Designing a minibinder against a Mycobacteriales ABM domain-containing protein

The target is an ABM domain-containing protein from Mycobacteriales.

Target sequence: MTGSQKHSPFILINTFTPVEGGIDALAAFQIDEMQDMRAEAASHGWRGNEVYRTRDGASLIVVTRFRSAEAKESWVETDRFRRHVEGIAPLIKGVVSVPVALIATHSGSGDAD

Starting minibinder: MLSNNPEELYKEYKKKMKKDFKEEFGLDVDDEEDLKKAMKILATAIVKLLMTGGNDEEGMFKEVIKEAERLK

Folding the sequences together gives this model.
Amino acid sequence: MTGSQKHSPFILINTFTPVEGGIDALAAFQIDEMQDMRAEAASHGWRGNEVYRTRDGASLIVVTRFRSAEAKESWVETDRFRRHVEGIAPLIKGVVSVPVALIATHSGSGDAD
Amino acid sequence: MLSNNPEELYKEYKKKMKKDFKEEFGLDVDDEEDLKKAMKILATAIVKLLMTGGNDEEGMFKEVIKEAERLK
Repeated sequence: MTGSQKHSPFILINTFTPVEGGIDALAAFQIDEMQDMRAEAASHGWRGNEVYRTRDGASLIVVTRFRSAEAKESWVETDRFRRHVEGIAPLIKGVVSVPVALIATHSGSGDAD
Repeated sequence: MLSNNPEELYKEYKKKMKKDFKEEFGLDVDDEEDLKKAMKILATAIVKLLMTGGNDEEGMFKEVIKEAERLK
């Protein structure tokens, strides 16, 4: 753990509801899109994401970390992000986005990264 | 209450947008091709707002305007 970071990352949790029968297509789109836009997103302070599918298949959850809230604003105003939104819109019935703060981290083992 | 469902938001804005789209963007929603463009503009703006932590009506109009301007 770096311990001395003065800036907490800005964390956004998006829960997507896919169109009927569309969870696999939505998941594939999100994974492929992030691989394609990763370098540009990182240049704007995107630090990474994690993509989850709920066990019942009803939702796709994407947790995204940015260096800062300003980094998130910089990235989401790019044309590349706009094209991502344009592509994801027909695949979903809805999305809820919640900004969160990391307030604690716990580990149950000594696993290396 | 503002819905975070794009289809419901579209229905509400469709009633208003016929005049607003023609006056502001030159799109006649009674024309099939213009309707397709208007629906794409609205869907993209709504989803962008919702994906980035917004859910208010004023932010929605701002995103619609920005998306429509990109298509000029």

All structures and outcomes described here come from a computational model, so they are plausible predictions that no experiment has checked.

1. K40R, in the binder's second helix, is computed to be unfavorable. The original lysine lies against the target's E86 and forms a salt bridge with it. Arginine keeps the positive charge, yet the model no longer places the binder with confidence, so charge alone seems not to be enough here. The starting design remains the template, the best design so far, on which the next round builds.

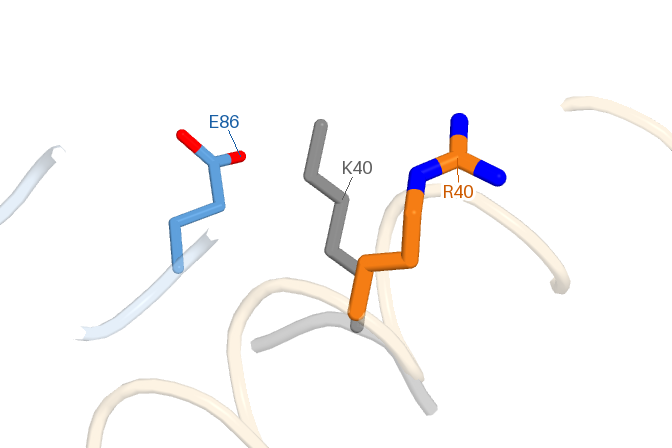
K40R beside the target's E86, with the old side chain in gray, the new one in orange and target residues in blue. The close-ups each come from a single predicted structure, whose polar contacts are dashed; only those that persist from model to model count as bonds in the text.

2. M1S and L49Y together are computed to be favorable, and both enter the template. Neither the N-terminal position nor position 49 in helix 2 holds a steady contact with the target, before or after. Elsewhere, the binder's N4 and P6 settle against V96 and G94 on a target strand. The benefit may be indirect, and it cannot be assigned to either mutation alone.

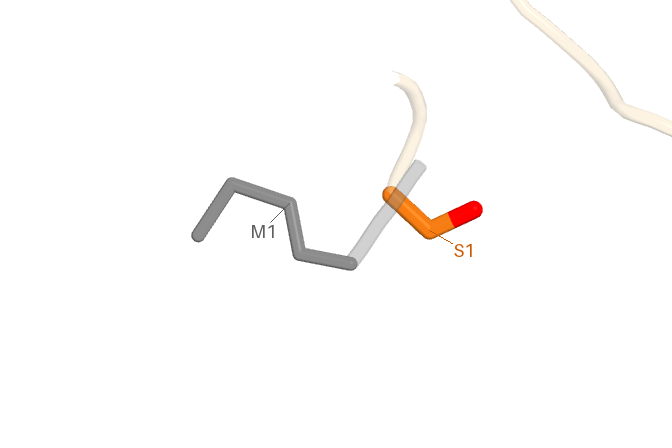
M1S, with no target residue near enough to be shown.

3. V47L, in helix 2, is computed to be unfavorable. Leucine rests on the same hydrophobic target residues as valine: V85, A89 and I92. The binder's M51 gains contact with the target's I88, but N4 and P6 leave the strand, and K40 stops packing against the target's E86. The longer side chain may nudge the binder out of position. Valine stays.

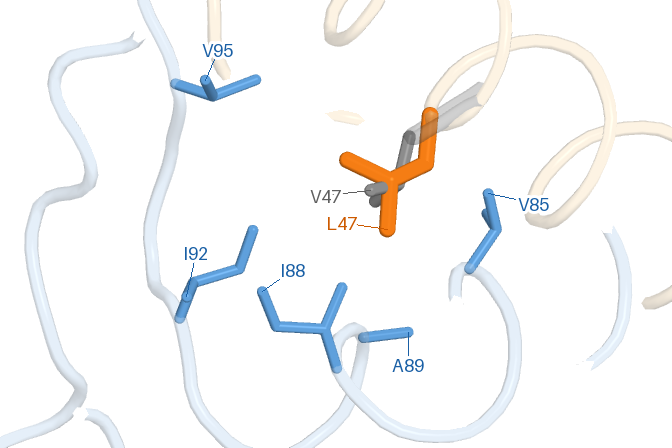
V47L among the target's V85, I88, A89, I92 and V95.

4. The pair K40E and E63G is computed to be unfavorable and is dropped. K40E replaces the salt bridge to the target's E86 with an acid that makes no steady contact. E63G, in helix 3, removes a negative charge near the target's E77, which might be expected to help, but glycine also tends to destabilize helices. The binder's N4, P6 and R70 lose their packing on the target too. The two mutations' effects cannot be separated.

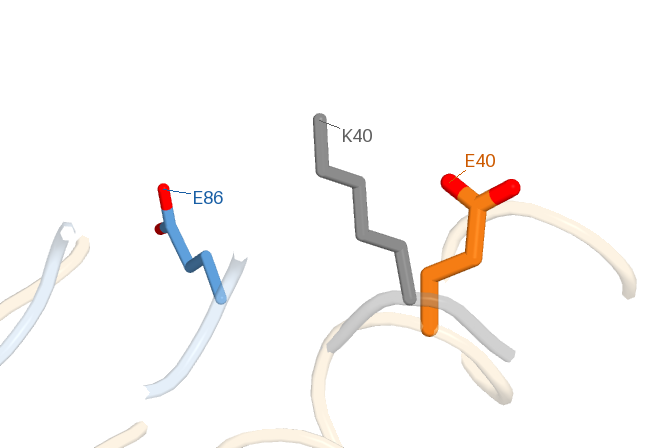
K40E and the target's E86.

5. Combining K48G with E67D is also computed to be unfavorable, so the template stands. K48, in helix 2, forms a salt bridge with the target's E77, donates a hydrogen bond to the backbone of V76 and lies across V85. Glycine only grazes V85. In helix 3, the shorter D67 gives up the salt bridge to the target's R82, and the binder's N-terminal contacts disappear as well. Either mutation could be responsible.

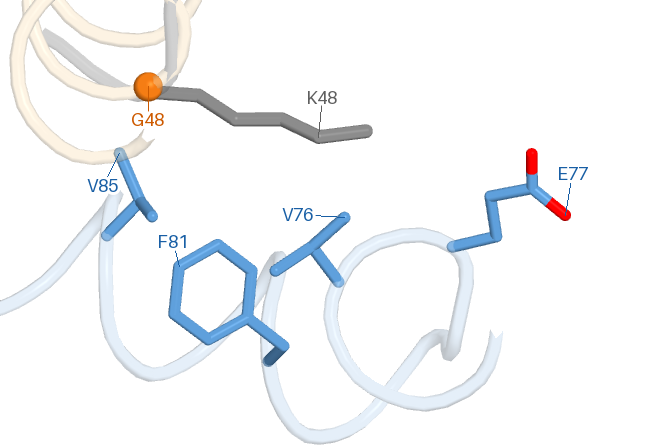
K48G with the target's V76, E77, F81 and V85.

6. For T44R, the computed effect is strongly unfavorable. The small threonine in helix 2 sits against the target's E86, so arginine might seem a natural partner for that acid. Instead, the model finds no reliable arrangement of the complex. A long, charged side chain may not suit this closely packed spot, and threonine is kept.

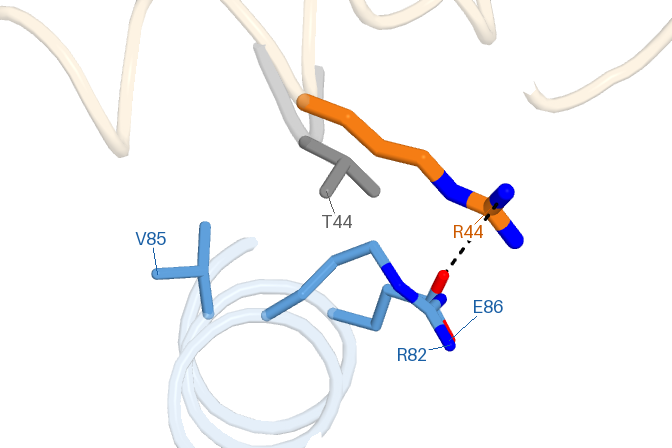
T44R near the target's R82, V85 and E86.

7. M51Y is computed to be favorable and joins the template. Methionine, in helix 2, reaches into a pocket between the target's strands and helices, touching F16, F81, V85 and V95. Tyrosine retains F16 and F81, trades the valines for N14, H84 and I88, and adds hydrogen bonds to Q30 and H84. The backbone hydrogen bonds to the target's N14 and S97 persist, although the one from the binder's G53 to S97 is lost. A greasy ring with a polar tip plausibly suits a pocket that offers both kinds of partner.

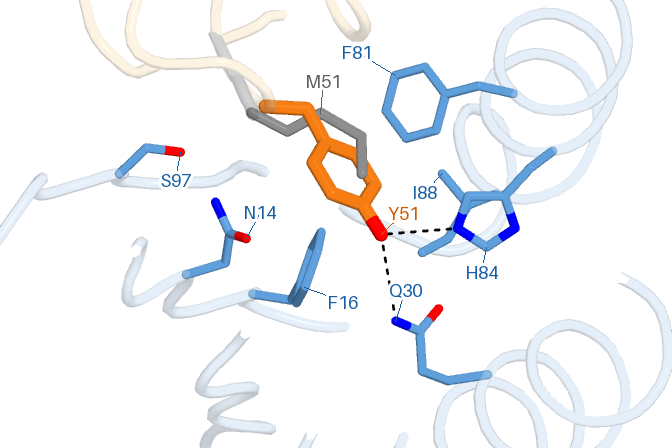
M51Y with the target's N14, F16, Q30, F81, H84, I88 and S97.

8. E67I, in helix 3, is computed to be strongly unfavorable. The glutamate pairs with the target's R82 while also lying near the like-charged E86. Isoleucine removes both the attraction and the repulsion, and the binder's placement becomes uncertain. A hydrophobic side chain is probably a poor match for this charged patch. The template keeps E67.

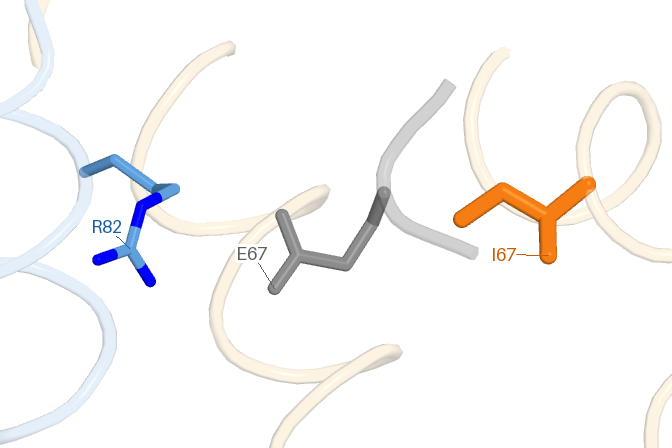
E67I near the target's R82, with the variant superimposed on the earlier design's pose.

9. With P6L, in helix 1, the computed change is strongly favorable, and the template takes it up. Proline touches K93 and G94 on the target's strand. Leucine keeps these contacts, extends to I92 in the adjoining loop, and forms a backbone-to-backbone hydrogen bond with K93. Unlike proline, leucine has a backbone NH to donate, which may help explain the gain. Meanwhile the binder's K40 lets go of the target's E86, and E67 loses its bridge to R82, so those pairings appear dispensable in this design.

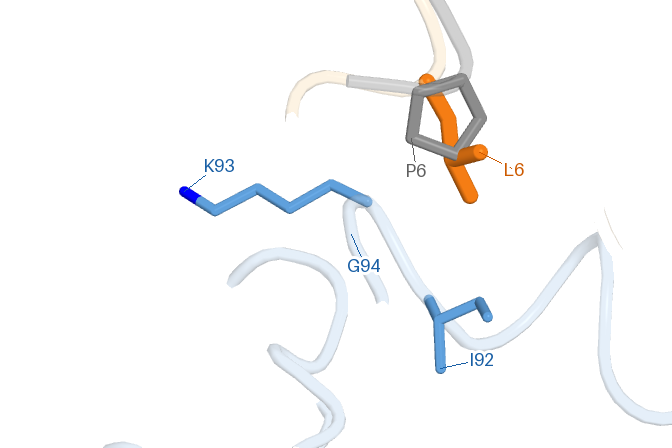
P6L against the target's I92, K93 and G94.

10. L50N is computed to be strongly unfavorable and is discarded. This helix 2 leucine packs against the target's V95 and makes a backbone hydrogen bond to S97. Asparagine still touches V95, but the bond to S97 goes, as do the binder's N4 contact with V96 and L6 hydrogen bond with K93. E67 regains its bridge to the target's R82, without making up the loss. A polar amide on a hydrophobic surface likely loosens the hold along the whole strand.

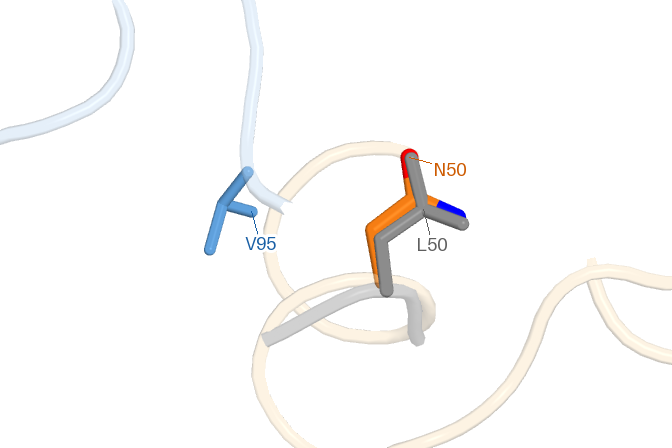
L50N beside the target's V95.

11. The mutation L6F is computed to be unfavorable. Phenylalanine preserves leucine's contacts with the target's I92, K93 and G94, including the backbone hydrogen bond, and also reaches V95. However, the binder's L50 loses its own contact with V95. The larger ring seems to compete with a neighbor for the same surface, and L6 remains.

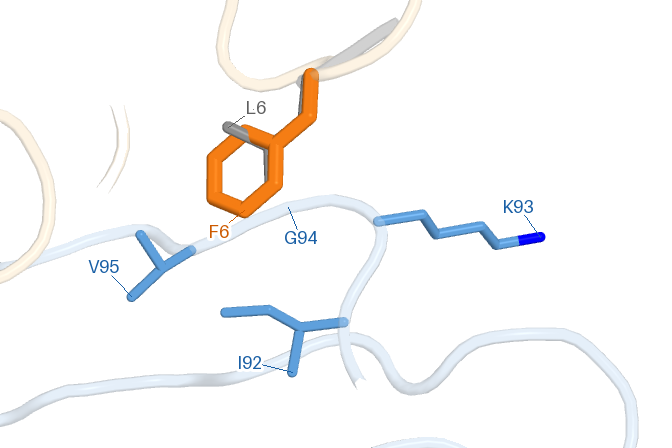
L6F with the target's I92, K93, G94 and V95.

12. Reversing a charge with E67R is computed to be unfavorable. In the current template, E67 sits near the target's like-charged E86. Arginine turns this into a salt bridge, but now presses against the positive R82. The binder's R70 loses its contact with R82, and K48 loses its hydrogen bond to the target's V76. With opposite target charges side by side, the swap appears to exchange one repulsion for another, and it is not kept.

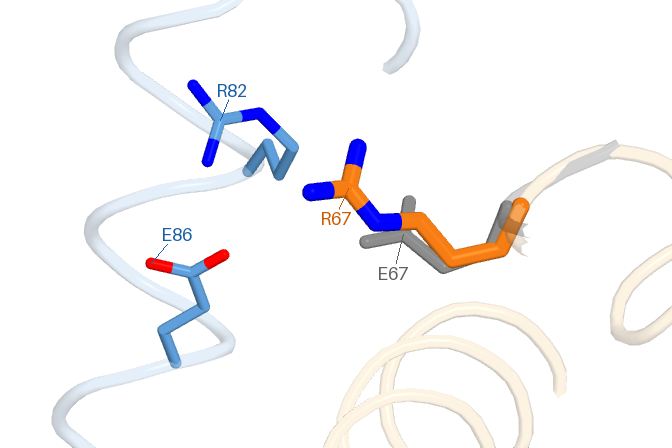
E67R with the target's R82 and E86.

13. Y51H is computed to be strongly unfavorable, leaving tyrosine in place. Histidine still packs against the target's F16 and F81 and hydrogen bonds with N14 and S97, but it loses I88, H84 and Q30. A backbone bond to S97 also passes from the binder's L50 to G53. The smaller, more polar ring probably fills the hydrophobic part of the pocket poorly.

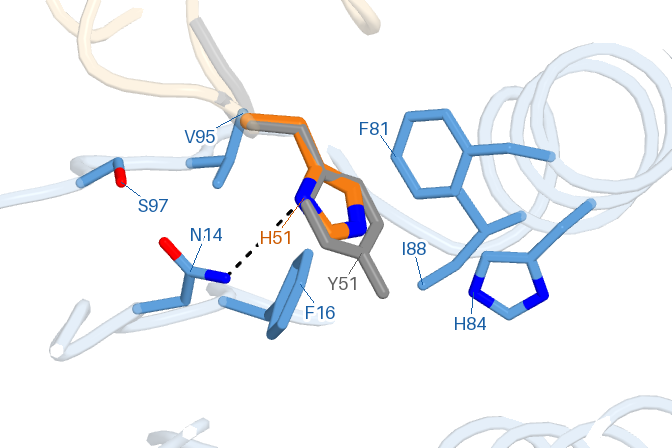
Y51H with the target's N14, F16, F81, H84, I88, V95 and S97.

14. Made together, A43E and Y51K are computed to be strongly unfavorable, and neither is carried forward. A43, in helix 2, only brushes the target's A89, while Y51 occupies the pocket by F16 and F81. With both replaced, the model cannot settle on a trustworthy complex. Burying a lysine among aromatic residues would be costly, but the new glutamate may contribute too.

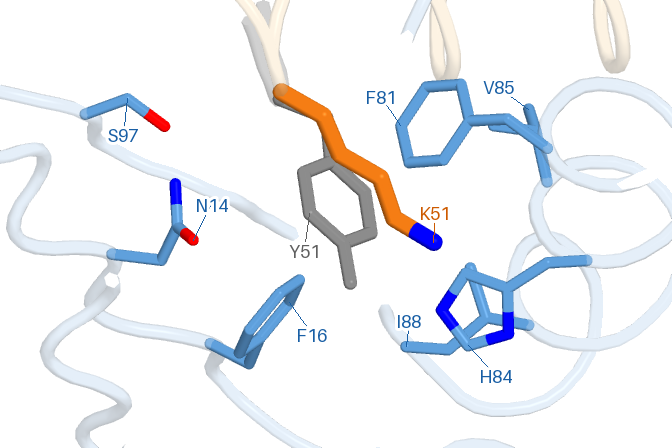
Y51K with the target's N14, F16, F81, H84, V85, I88 and S97, the variant overlaid on the earlier design's pose.

15. The computed outcome of V47M is strongly unfavorable. Valine now rests on the target's V85 and A89, and methionine extends further to F16, I88, I92 and V95. The longer contact list does not explain the result. Taken with V47L, it suggests that a compact side chain lets helix 2 seat better, so V47 is retained.

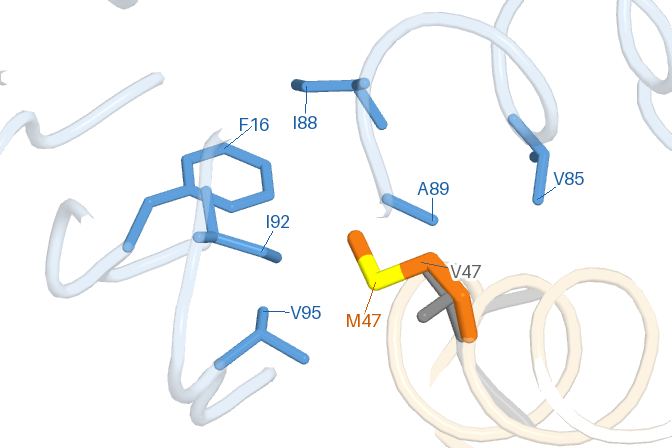
V47M among the target's F16, V85, I88, A89, I92 and V95.

16. T44K is computed to be strongly unfavorable and is set aside. Lysine keeps threonine's packing on the target's E86 and adds a salt bridge to it. But the binder's K48 loses its hydrogen bond to the target's V76 and ends up near the positive R82. As with T44R, a long basic side chain seems to disrupt more than it adds.

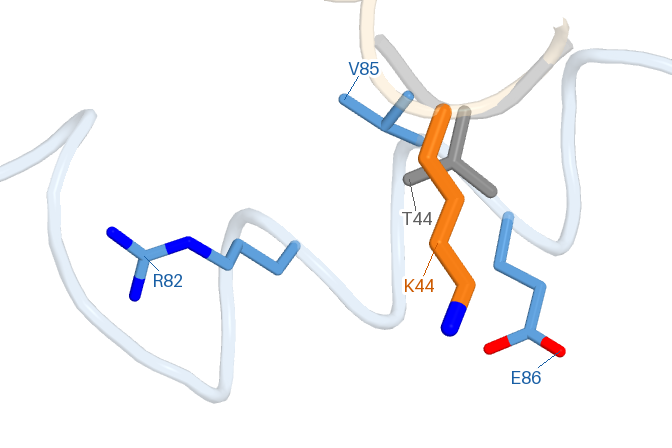
T44K near the target's R82, V85 and E86.

17. T52Y, at the end of helix 2, is computed to be unfavorable. Threonine packs on the target's V76 and F81 and makes a backbone hydrogen bond to its K72. Tyrosine spreads onto the target's L12, F66 and W75 and still touches K72, but loses that bond. The binder's K48 also loses its bridge to E77, and Y51 its packing on N14. The bulk likely unsettles these neighbors, and T52 stays.

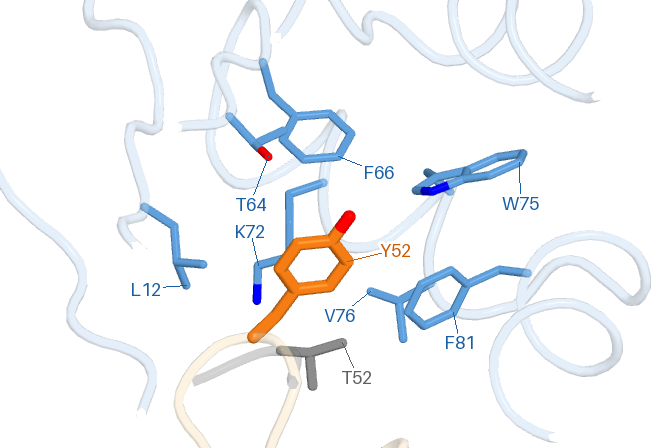
T52Y with the target's L12, T64, F66, K72, W75, V76 and F81.

18. E67D with R70H, both in helix 3, is computed to be strongly unfavorable. D67 escapes the target's like-charged E86 and forms a salt bridge with R82. Histidine at 70 makes no steady contact, whereas arginine packs on R82, despite their shared charge, and bridges to E86. Losing R70 is a plausible cause, though neither mutation is tested alone. The template is unchanged.

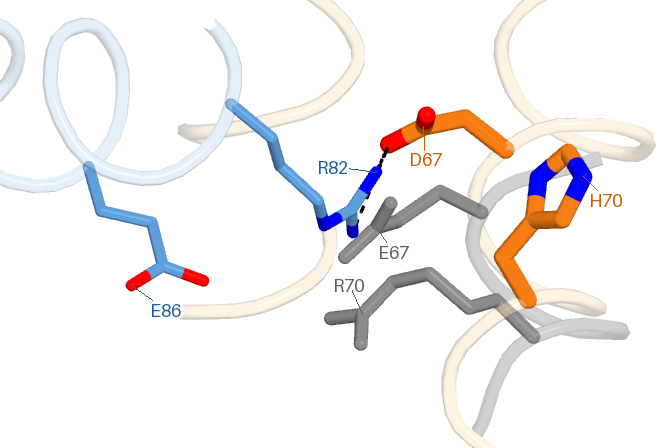
R70H and E67D with the target's R82 and E86.

19. F25Y with Y51M is computed to be about neutral, and the template is retained. Position 25, in helix 1, has no steady target contact with either residue. Methionine at 51 packs on the target's F16, F81 and V95 and keeps the backbone bonds to N14 and S97, but gives up the hydrogen bonds to Q30 and H84. Tyrosine's advantage in round 7 may therefore depend on the surrounding sequence, or F25Y may offset its loss.

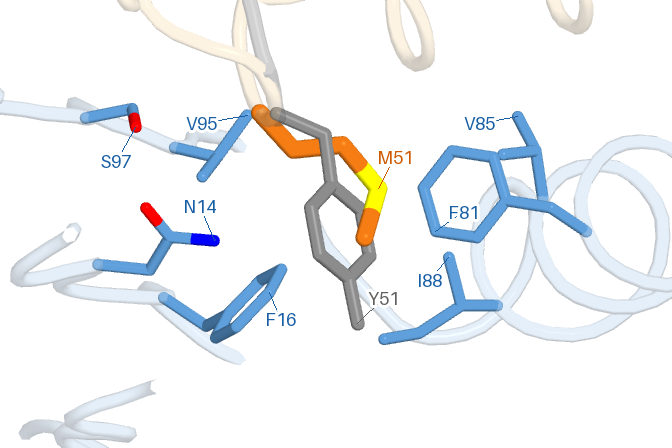
Y51M with the target's N14, F16, F81, V85, I88, V95 and S97.

The best design is the one from round 9, carrying M1S, P6L, L49Y and M51Y. It is computed to be much more favorable than the start, and its interface is predicted with confidence.

Final minibinder: SLSNNLEELYKEYKKKMKKDFKEEFGLDVDDEEDLKKAMKILATAIVKYLYTGGNDEEGMFKEVIKEAERLK

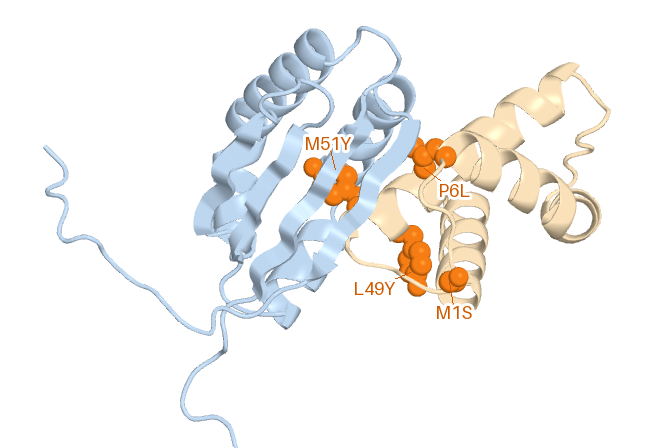
The whole final complex, with the target in pale blue, the binder in pale orange and the side chains that differ from the start as orange spheres.

What does this target want from a binder? The predictions favor a large, mostly hydrophobic side chain at binder position 51, in the pocket by the target's F16 and F81. Tyrosine also reaches the polar Q30 and H84, methionine is a reasonable alternative, and histidine fares badly. Along the target's stretch from I92 to S97, they favor leucines at binder positions 6 and 50, which combine hydrophobic packing with backbone hydrogen bonds. Proline or phenylalanine at 6 and asparagine at 50 do less well.

Against the target's helices, the predictions favor compact residues at the binder's T44, V47 and T52, where every enlargement tried is unfavorable. They also support keeping E67 by the target's R82 and E86, avoiding isoleucine or arginine there. The binder's K48 and K66 pair with the target's E77, and R70 with E86, although none of these is tested on its own. Above all, avoid adding bulk or charge just to gain a contact: in these models, a new salt bridge or a wider footprint often comes at the expense of interactions already in place.